Nanobody edits against a bacterial FeoA-like domain

The surface covered here runs across short strands, a loop and one side of a helix, with nonpolar and charged side chains close together. It belongs to a bacterial ferrous iron transporter FeoA-like domain-containing protein, and the binder is a nanobody. Nothing was tested at the bench: all structures and effects on binding are model predictions.

Target sequence: MHRLTQARTNVNLIFVSLEGGRGAMHRLTDMGLIPGERLRVLHNSGYGPVTVLIKGAKVALGHGLAAKIIVKEE

Starting nanobody: QVKLEESGGGSVQAGGSLRLSCAASGHISSDYVMGWFRQVPGKEREGVARILSEYSSTWYADSVRDRFTISQDNAKNTVYLQMNSLKLEDTAIYYCTLRQLGYGGGSSDYDVWGQGTQVTVSS

The two are predicted to dock like this:
Amino acid sequence: MHRLTQARTNVNLIFVSLEGGRGAMHRLTDMGLIPGERLRVLHNSGYGPVTVLIKGAKVALGHGLAAKIIVKEE
Amino acid sequence: QVKLEESGGGSVQAGGSLRLSCAASGHISSDYVMGWFRQVPGKEREGVARILSEYSSTWYADSVRDRFTISQDNAKNTVYLQMNSLKLEDTAIYYCTLRQLGYGGGSSDYDVWGQGTQVTVSS
Repeated sequence: MHRLTQARTNVNLIFVSLEGGRGAMHRLTDMGLIPGERLRVLHNSGYGPVTVLIKGAKVALGHGLAAKIIVKEE
Repeated sequence: QVKLEESGGGSVQAGGSLRLSCAASGHISSDYVMGWFRQVPGKEREGVARILSEYSSTWYADSVRDRFTISQDNAKNTVYLQMNSLKLEDTAIYYCTLRQLGYGGGSSDYDVWGQGTQVTVSS
């Protein structure tokens, strides 16, 4: 398991959990990212927003939020 | 083929409790996500709760948070939905779902759906 900020780009990932409060989880849910959902990192500069693909949509995640997202490779 | 068998639906007064069960059978990988959707006639299905089998990570819709609890028995490939403090708005058909994770040879994106079980909350 990895933080999303440490995940490889362009591989299929599974969302496992969020290290954060209800507000952060609500934001992820609004994007369609709930436990078991697939995503892929498209771009990560290492210190800026992390761009991901979720259900065919590109979403930019702030670095702080992305650092709290726990994923695994599928 | 994976099959889902739901049970535990029925009628209850507002403020009451019900517990739904869903058992999965067939050829199932060790890594899957199970959960519940519900549908009020004339509306779209909405997610209620989900659980990852391997990590027990859970998710709840805001409308049921703190009232409903999803849990699992991995030895039986069964999930439970404990529904407490039921409201009239919880009246719906509840569907169990399962999606296998990991390599499944092609279309591993599809969810298996149960036939649904009616939950009716009355005042």

Residues are numbered sequentially along each chain, with no antibody numbering scheme. Every edit is to the binder, and each trial is made on and compared with the working design, the best so far. At the outset, the model cannot place the nanobody reliably on the target.

Trial 1 combines p.Arg50Ile and p.Leu52Ser in CDR2, and predicted affinity decreases. One edit removes a positive charge and the other trades a nonpolar side chain for a small polar one. The binder's placement is uncertain both before and after, so contacts cannot explain the result. Neither edit is kept.

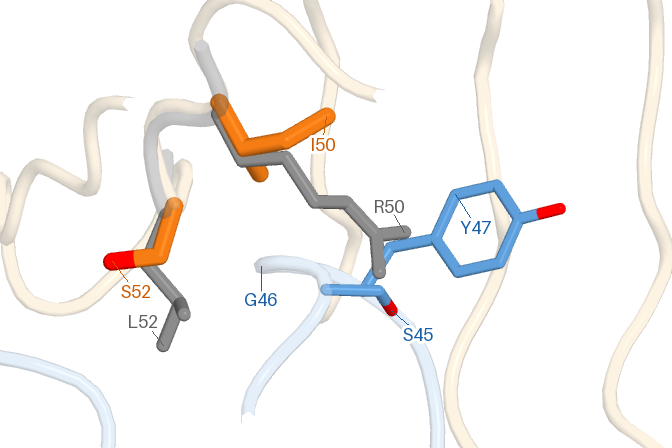
Binder edits p.Arg50Ile and p.Leu52Ser near target Ser45, Gly46 and Tyr47, with the old binder laid onto the new pose, old side chains gray, new ones orange and target residues blue. Here and below, any dashes link polar atoms that lie close in one sampled model; the text goes by what most predictions agree on, which may be fewer bonds.

Trial 2 pairs p.Val33Ala in CDR1 with p.Asp109Gly in CDR3. Predicted affinity increases, and the binder now settles into a definite position, with Ala33 brushing target Gly36 and Gly109 grazing target Arg38. Such light contacts hardly explain the gain. Smaller side chains may let neighboring residues approach the target, though neither edit can be credited alone. Both enter the working design.

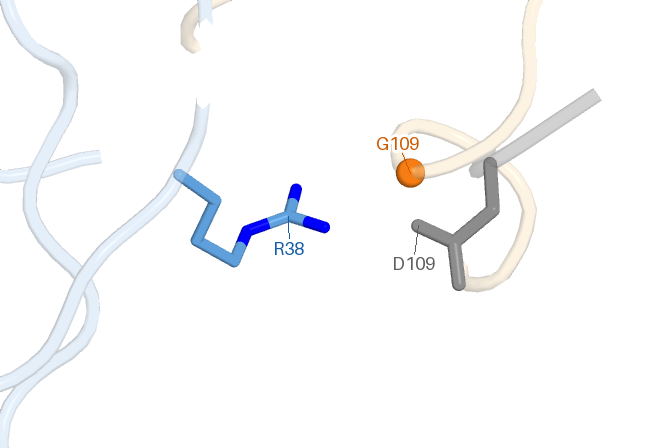
Binder edit p.Asp109Gly beside target Arg38.

With p.Leu52Phe and p.Tyr55Gln in CDR2 and p.Leu101Trp in CDR3, trial 3 brings a large decrease in predicted affinity. In the working design, Leu52 rests against target Val16 and Pro35, Tyr55 against target Met1, Val16 and Lys72, and Leu101 against target Ile14 and Gly36. The variant has no dependable placement. Larger rings may crowd the leucine sites, while glutamine gives up tyrosine's broad face.

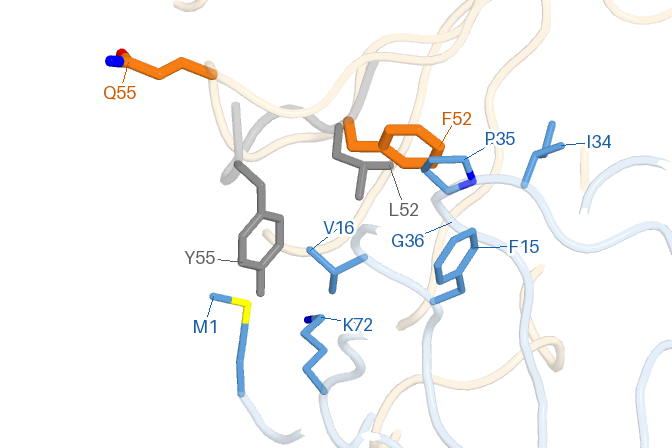
Binder edits p.Leu52Phe and p.Tyr55Gln, laid onto the earlier pose, with target Met1, Phe15, Val16, Ile34, Pro35, Gly36 and Lys72.

Trial 4 makes p.Ser57Arg in CDR2, and predicted affinity decreases. Ser57 hydrogen bonds to the backbone of target Val16, whereas the arginine variant cannot be positioned with confidence. A short side chain can form such a bond at close range, where arginine is probably too long to fit. Serine stays.

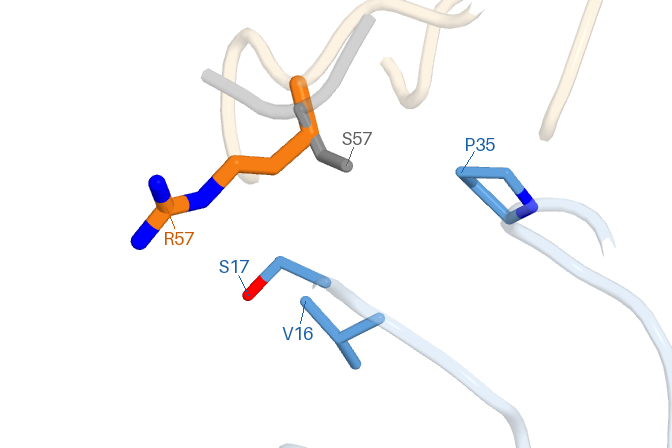
Binder edit p.Ser57Arg near target Val16, Ser17 and Pro35.

In trial 5, the CDR3 edits p.Leu101Val and p.Ser108Ala make predicted affinity decrease sharply. Leu101 lies against target Ile14 and Gly36, and Ser108 hydrogen bonds to target Arg38 and Glu74; after the edits, the arrangement is unresolved. Valine has less reach than leucine and alanine has no hydroxyl, but the trial cannot say which change matters. Both are dropped.

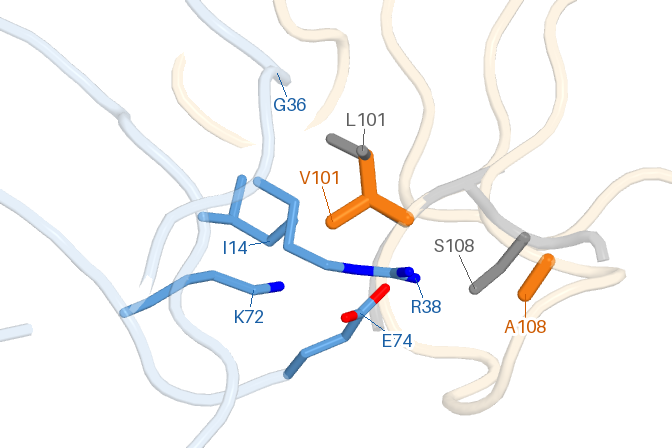
Binder edits p.Leu101Val and p.Ser108Ala with target Ile14, Gly36, Arg38, Lys72 and Glu74.

Trial 6 introduces p.Ser108Asp alone. Predicted affinity decreases, and serine's hydrogen bonds to target Arg38 and Glu74 give way to an uncertain pose. Aspartate could in principle pair with the arginine, but it would also bring a negative charge close to the glutamate, which may be the greater effect. The edit is set aside.

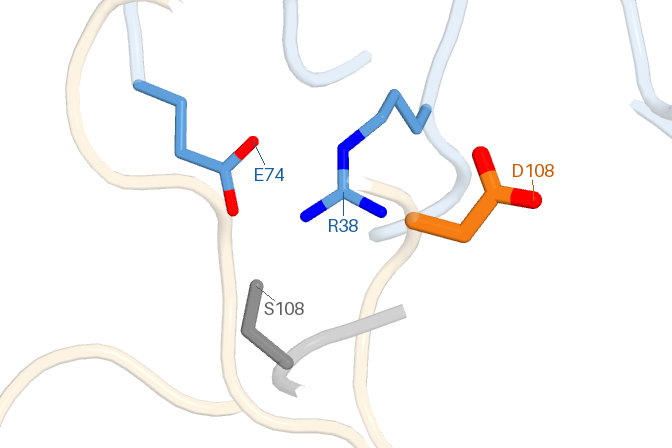
Binder edit p.Ser108Asp, laid onto the earlier pose, with target Arg38 and Glu74.

For p.Trp59Ile at the end of CDR2, trial 7 shows a large decrease in predicted affinity. Trp59 spreads across target Met25, Thr29, Ile34 and Pro35, bridging the helix and the loop, and also hydrogen bonds to Thr29. With isoleucine the model finds no reliable fit. Being nonpolar is apparently not enough here: isoleucine has neither the wide ring nor its hydrogen bond donor. Tryptophan remains.

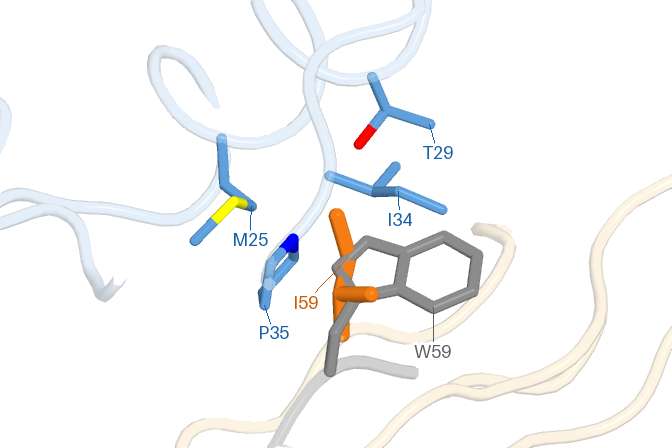
Binder edit p.Trp59Ile with target Met25, Thr29, Ile34 and Pro35.

Trial 8 joins p.Leu52Pro and p.Tyr55Leu with p.Arg99Glu in CDR3, and predicted affinity decreases. Leu52 and Tyr55 cover the patch around target Val16, while Arg99 forms a salt bridge with target Glu37 and a hydrogen bond to the backbone of target Gly36. The variant's position is unclear. Proline could distort CDR2, leucine covers less than tyrosine, and glutamate would face a like charge. None is kept.

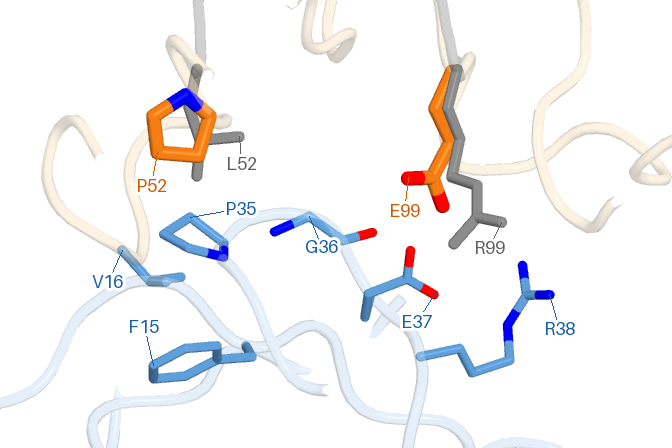
Binder edits p.Arg99Glu and p.Leu52Pro, laid onto the earlier pose, with target Phe15, Val16, Pro35, Gly36, Glu37 and Arg38.

Trial 9 tests p.Tyr55Trp, p.Ser57Gly and p.Leu101Thr together; predicted affinity decreases steeply. The edits disturb Tyr55 against target Met1, Val16 and Lys72, the bond from Ser57 to target Val16, and Leu101 against target Ile14 and Gly36, and no trustworthy pose emerges. A bulkier ring, a missing hydroxyl and a shorter, more polar side chain could each contribute. The working design is unchanged.

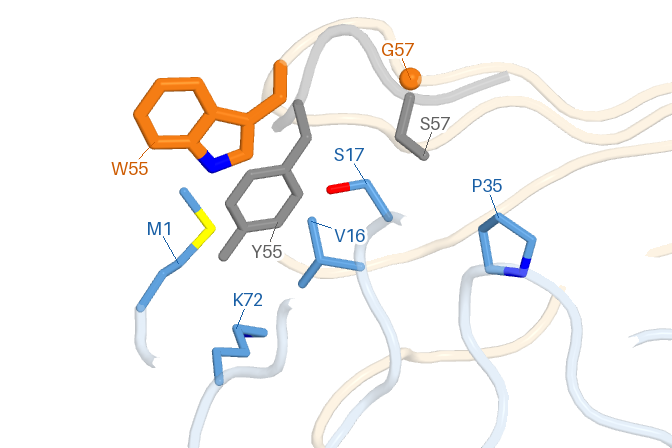
Binder edits p.Tyr55Trp and p.Ser57Gly, laid onto the earlier pose, with target Met1, Val16, Ser17, Pro35 and Lys72.

Trial 10 combines p.Ser57Arg and p.Arg99Glu, giving a large decrease in predicted affinity. The residues bonded to target Val16, Gly36 and Glu37 are replaced, and the binder's placement becomes doubtful. The drop exceeds that for p.Ser57Arg alone, suggesting that a negative charge facing target Glu37 adds a cost, although the same reversal accompanied a smaller drop in trial 8. Both edits are discarded.

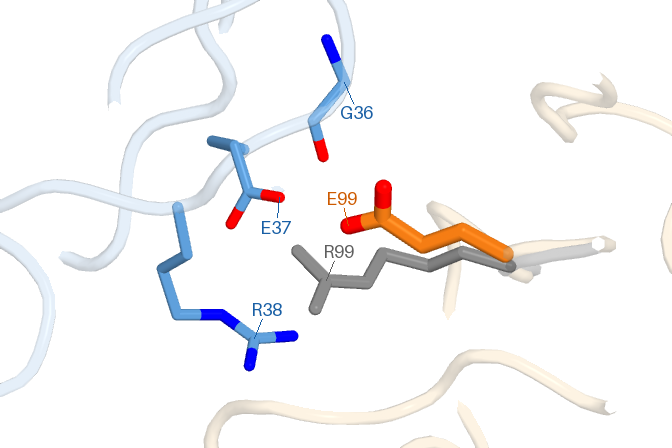
Binder edit p.Arg99Glu, laid onto the earlier pose, with target Gly36, Glu37 and Arg38.

When trial 11 makes p.Arg50Val, predicted affinity decreases. Arg50 leans on target Ile34, hydrogen bonds to the backbone of target Pro35 and forms a salt bridge with target Glu37. The valine variant has no settled position. Like the isoleucine of trial 1, valine lacks the length and charged tip that probably suit this site, so arginine stays.

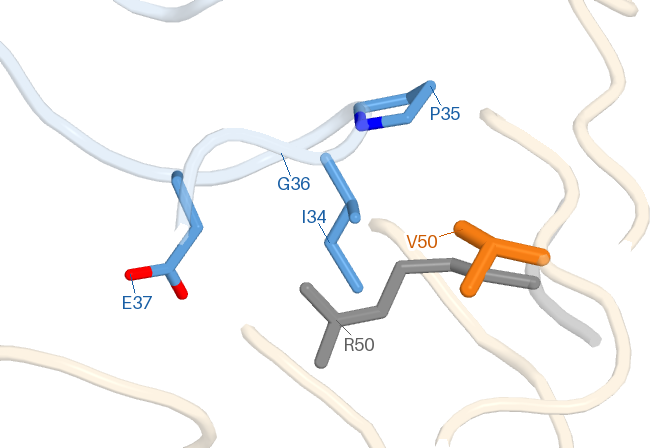
Binder edit p.Arg50Val with target Ile34, Pro35, Gly36 and Glu37.

Trial 12 makes p.Leu52His, and the decrease in predicted affinity is large. Leucine's contact with target Val16 and Pro35 is replaced by an ill-defined pose. Histidine is flat and polar, plausibly a poor match for these nonpolar neighbors. Serine, phenylalanine and proline also appear here in losing combinations, consistent with a need for leucine's shape as well as its hydrophobicity. Leucine is retained.

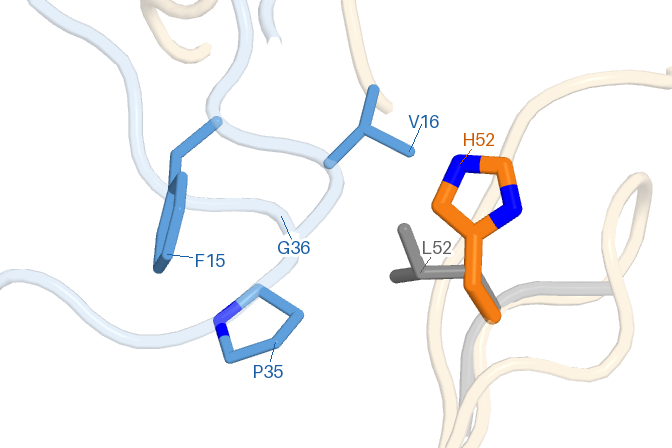
Binder edit p.Leu52His, laid onto the earlier pose, with target Phe15, Val16, Pro35 and Gly36.

Trial 13 takes p.Ser57Gly by itself. Predicted affinity decreases, and the pose in which Ser57 bonds to the backbone of target Val16 is no longer assured. Since glycine and arginine both do worse than serine, the site seems to need a short hydrogen bonding side chain, and small size alone is insufficient. The edit is dropped.

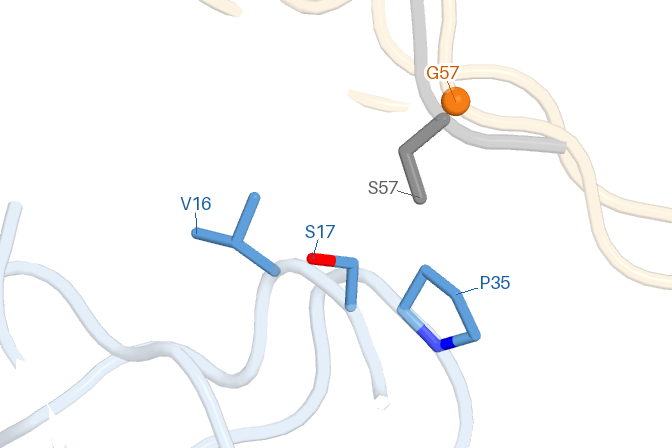
Binder edit p.Ser57Gly near target Val16, Ser17 and Pro35.

With p.Tyr103Ser in CDR3, trial 14 sees predicted affinity increase. Neither tyrosine nor serine makes a lasting contact with the target, so the interface offers no direct explanation. An effect on the shape of the loop is possible. Ser103 joins the working design.

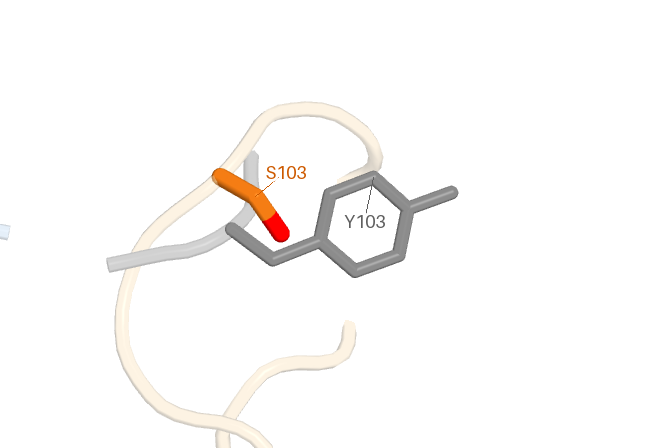
Binder edit p.Tyr103Ser, with no target residue close enough to be drawn.

Trial 15 pairs p.Leu52His with p.Arg99Asn, and predicted affinity decreases greatly. Leu52 sits against target Val16 and Pro35, and Arg99 pairs with target Glu37; the variant cannot be placed reliably. Neutral asparagine cannot form that salt bridge, but histidine alone already gave a large drop, so little can be concluded about position 99. Neither edit is carried forward.

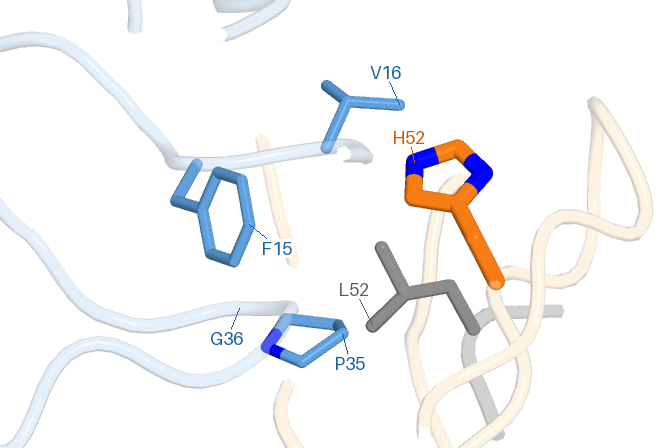
Binder edit p.Leu52His with target Phe15, Val16, Pro35 and Gly36.

Trial 16 makes the CDR3 edits p.Gly102Lys, p.Ser108Val and p.Tyr110Lys. Predicted affinity increases, although contacts are lost. Gly102 grazes target Glu74, while Lys102 holds no steady contact. Ser108 hydrogen bonds to target Arg38 and rests on Glu74, while Val108 only brushes Arg38. Position 110 makes no consistent contact either way. The contacts leave the gain unexplained, but suggest that serine's bonds at 108 are dispensable in this combination. All three edits are kept.

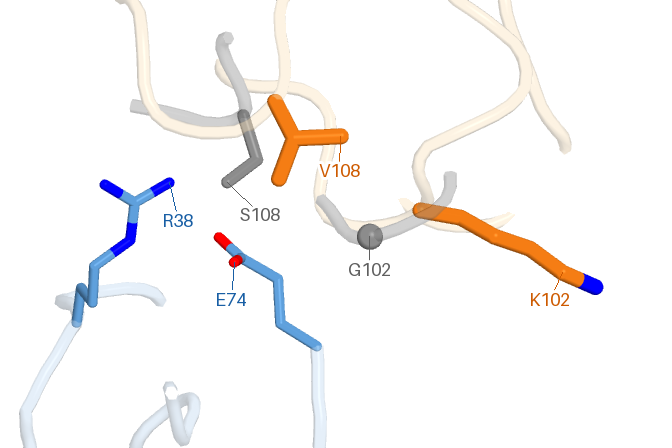
Binder edits p.Ser108Val and p.Gly102Lys with target Arg38 and Glu74.

In trial 17, p.Asp31Phe in CDR1 comes with the reversion p.Lys102Gly, and predicted affinity increases. Asp31's salt bridge with target Lys72 is exchanged for Phe31 lying against target Ile14 and Lys72. Gly102 lightly touches target Ile14 and Glu74, where lysine had no steady partner, and binder Tyr55 gains a hydrogen bond to Lys72. Covering nonpolar surface, including the lysine's carbon chain, may be worth more than an exposed charge pair, though the edits are not separated. Both are adopted.

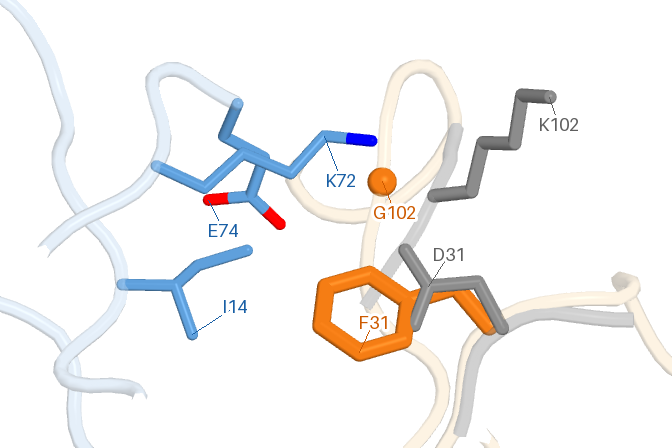
Binder edits p.Asp31Phe and p.Lys102Gly with target Ile14, Lys72 and Glu74.

Trial 18 makes p.Gly106Ser in CDR3, and predicted affinity is essentially unchanged. Glycine just reaches target Glu74, and serine has no persistent contact, so that touch probably contributes little. The working design keeps glycine.

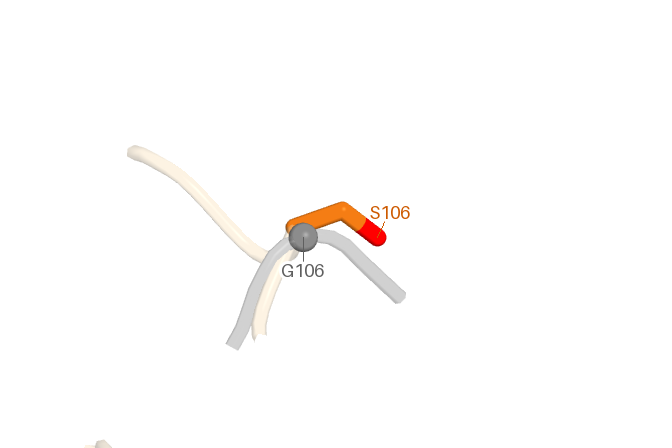
Binder edit p.Gly106Ser, with no target residue close enough to be drawn.

The best design is therefore the one from trial 17, carrying p.Asp31Phe, p.Val33Ala, p.Tyr103Ser, p.Ser108Val, p.Asp109Gly and p.Tyr110Lys. Its predicted affinity is far above that of the start, and its interface is modelled with confidence.

Final nanobody: QVKLEESGGGSVQAGGSLRLSCAASGHISSFYAMGWFRQVPGKEREGVARILSEYSSTWYADSVRDRFTISQDNAKNTVYLQMNSLKLEDTAIYYCTLRQLGSGGGSVGKDVWGQGTQVTVSS

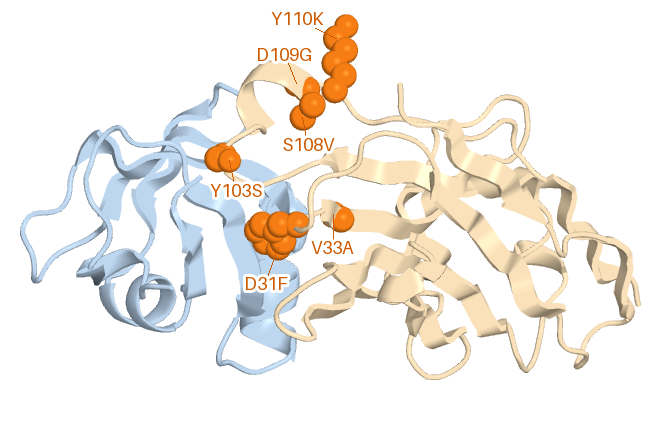
The whole final complex, target pale blue and binder pale orange, with side chains that differ from the start as orange spheres.

The predictions favor a binder that keeps this CDR2: tryptophan at 59 across the target's helix and loop, leucine at 52 on target Val16 and Pro35, serine at 57 for the backbone of target Val16, and arginine at 50 for target Glu37. Evidence from combined edits also supports arginine at 99 for Glu37, tyrosine at 55 and phenylalanine at 31 around target Lys72, and leucine at 101 on target Ile14. Other modelled contacts go untested: the backbone of binder Gln100 bonds to target Arg38, framework Asp62 bonds to target His26, and framework Arg65 lies against target Arg22 despite their like charges.

The predictions favor small residues at binder positions 33 and 109, changed as a pair, and serine over tyrosine at 103. They argue against an acidic side chain at 108 and probably at 99, a polar ring at 52, trading the ring at 59 for a smaller aliphatic group, and stripping the charge from 50 or the hydroxyl from 57.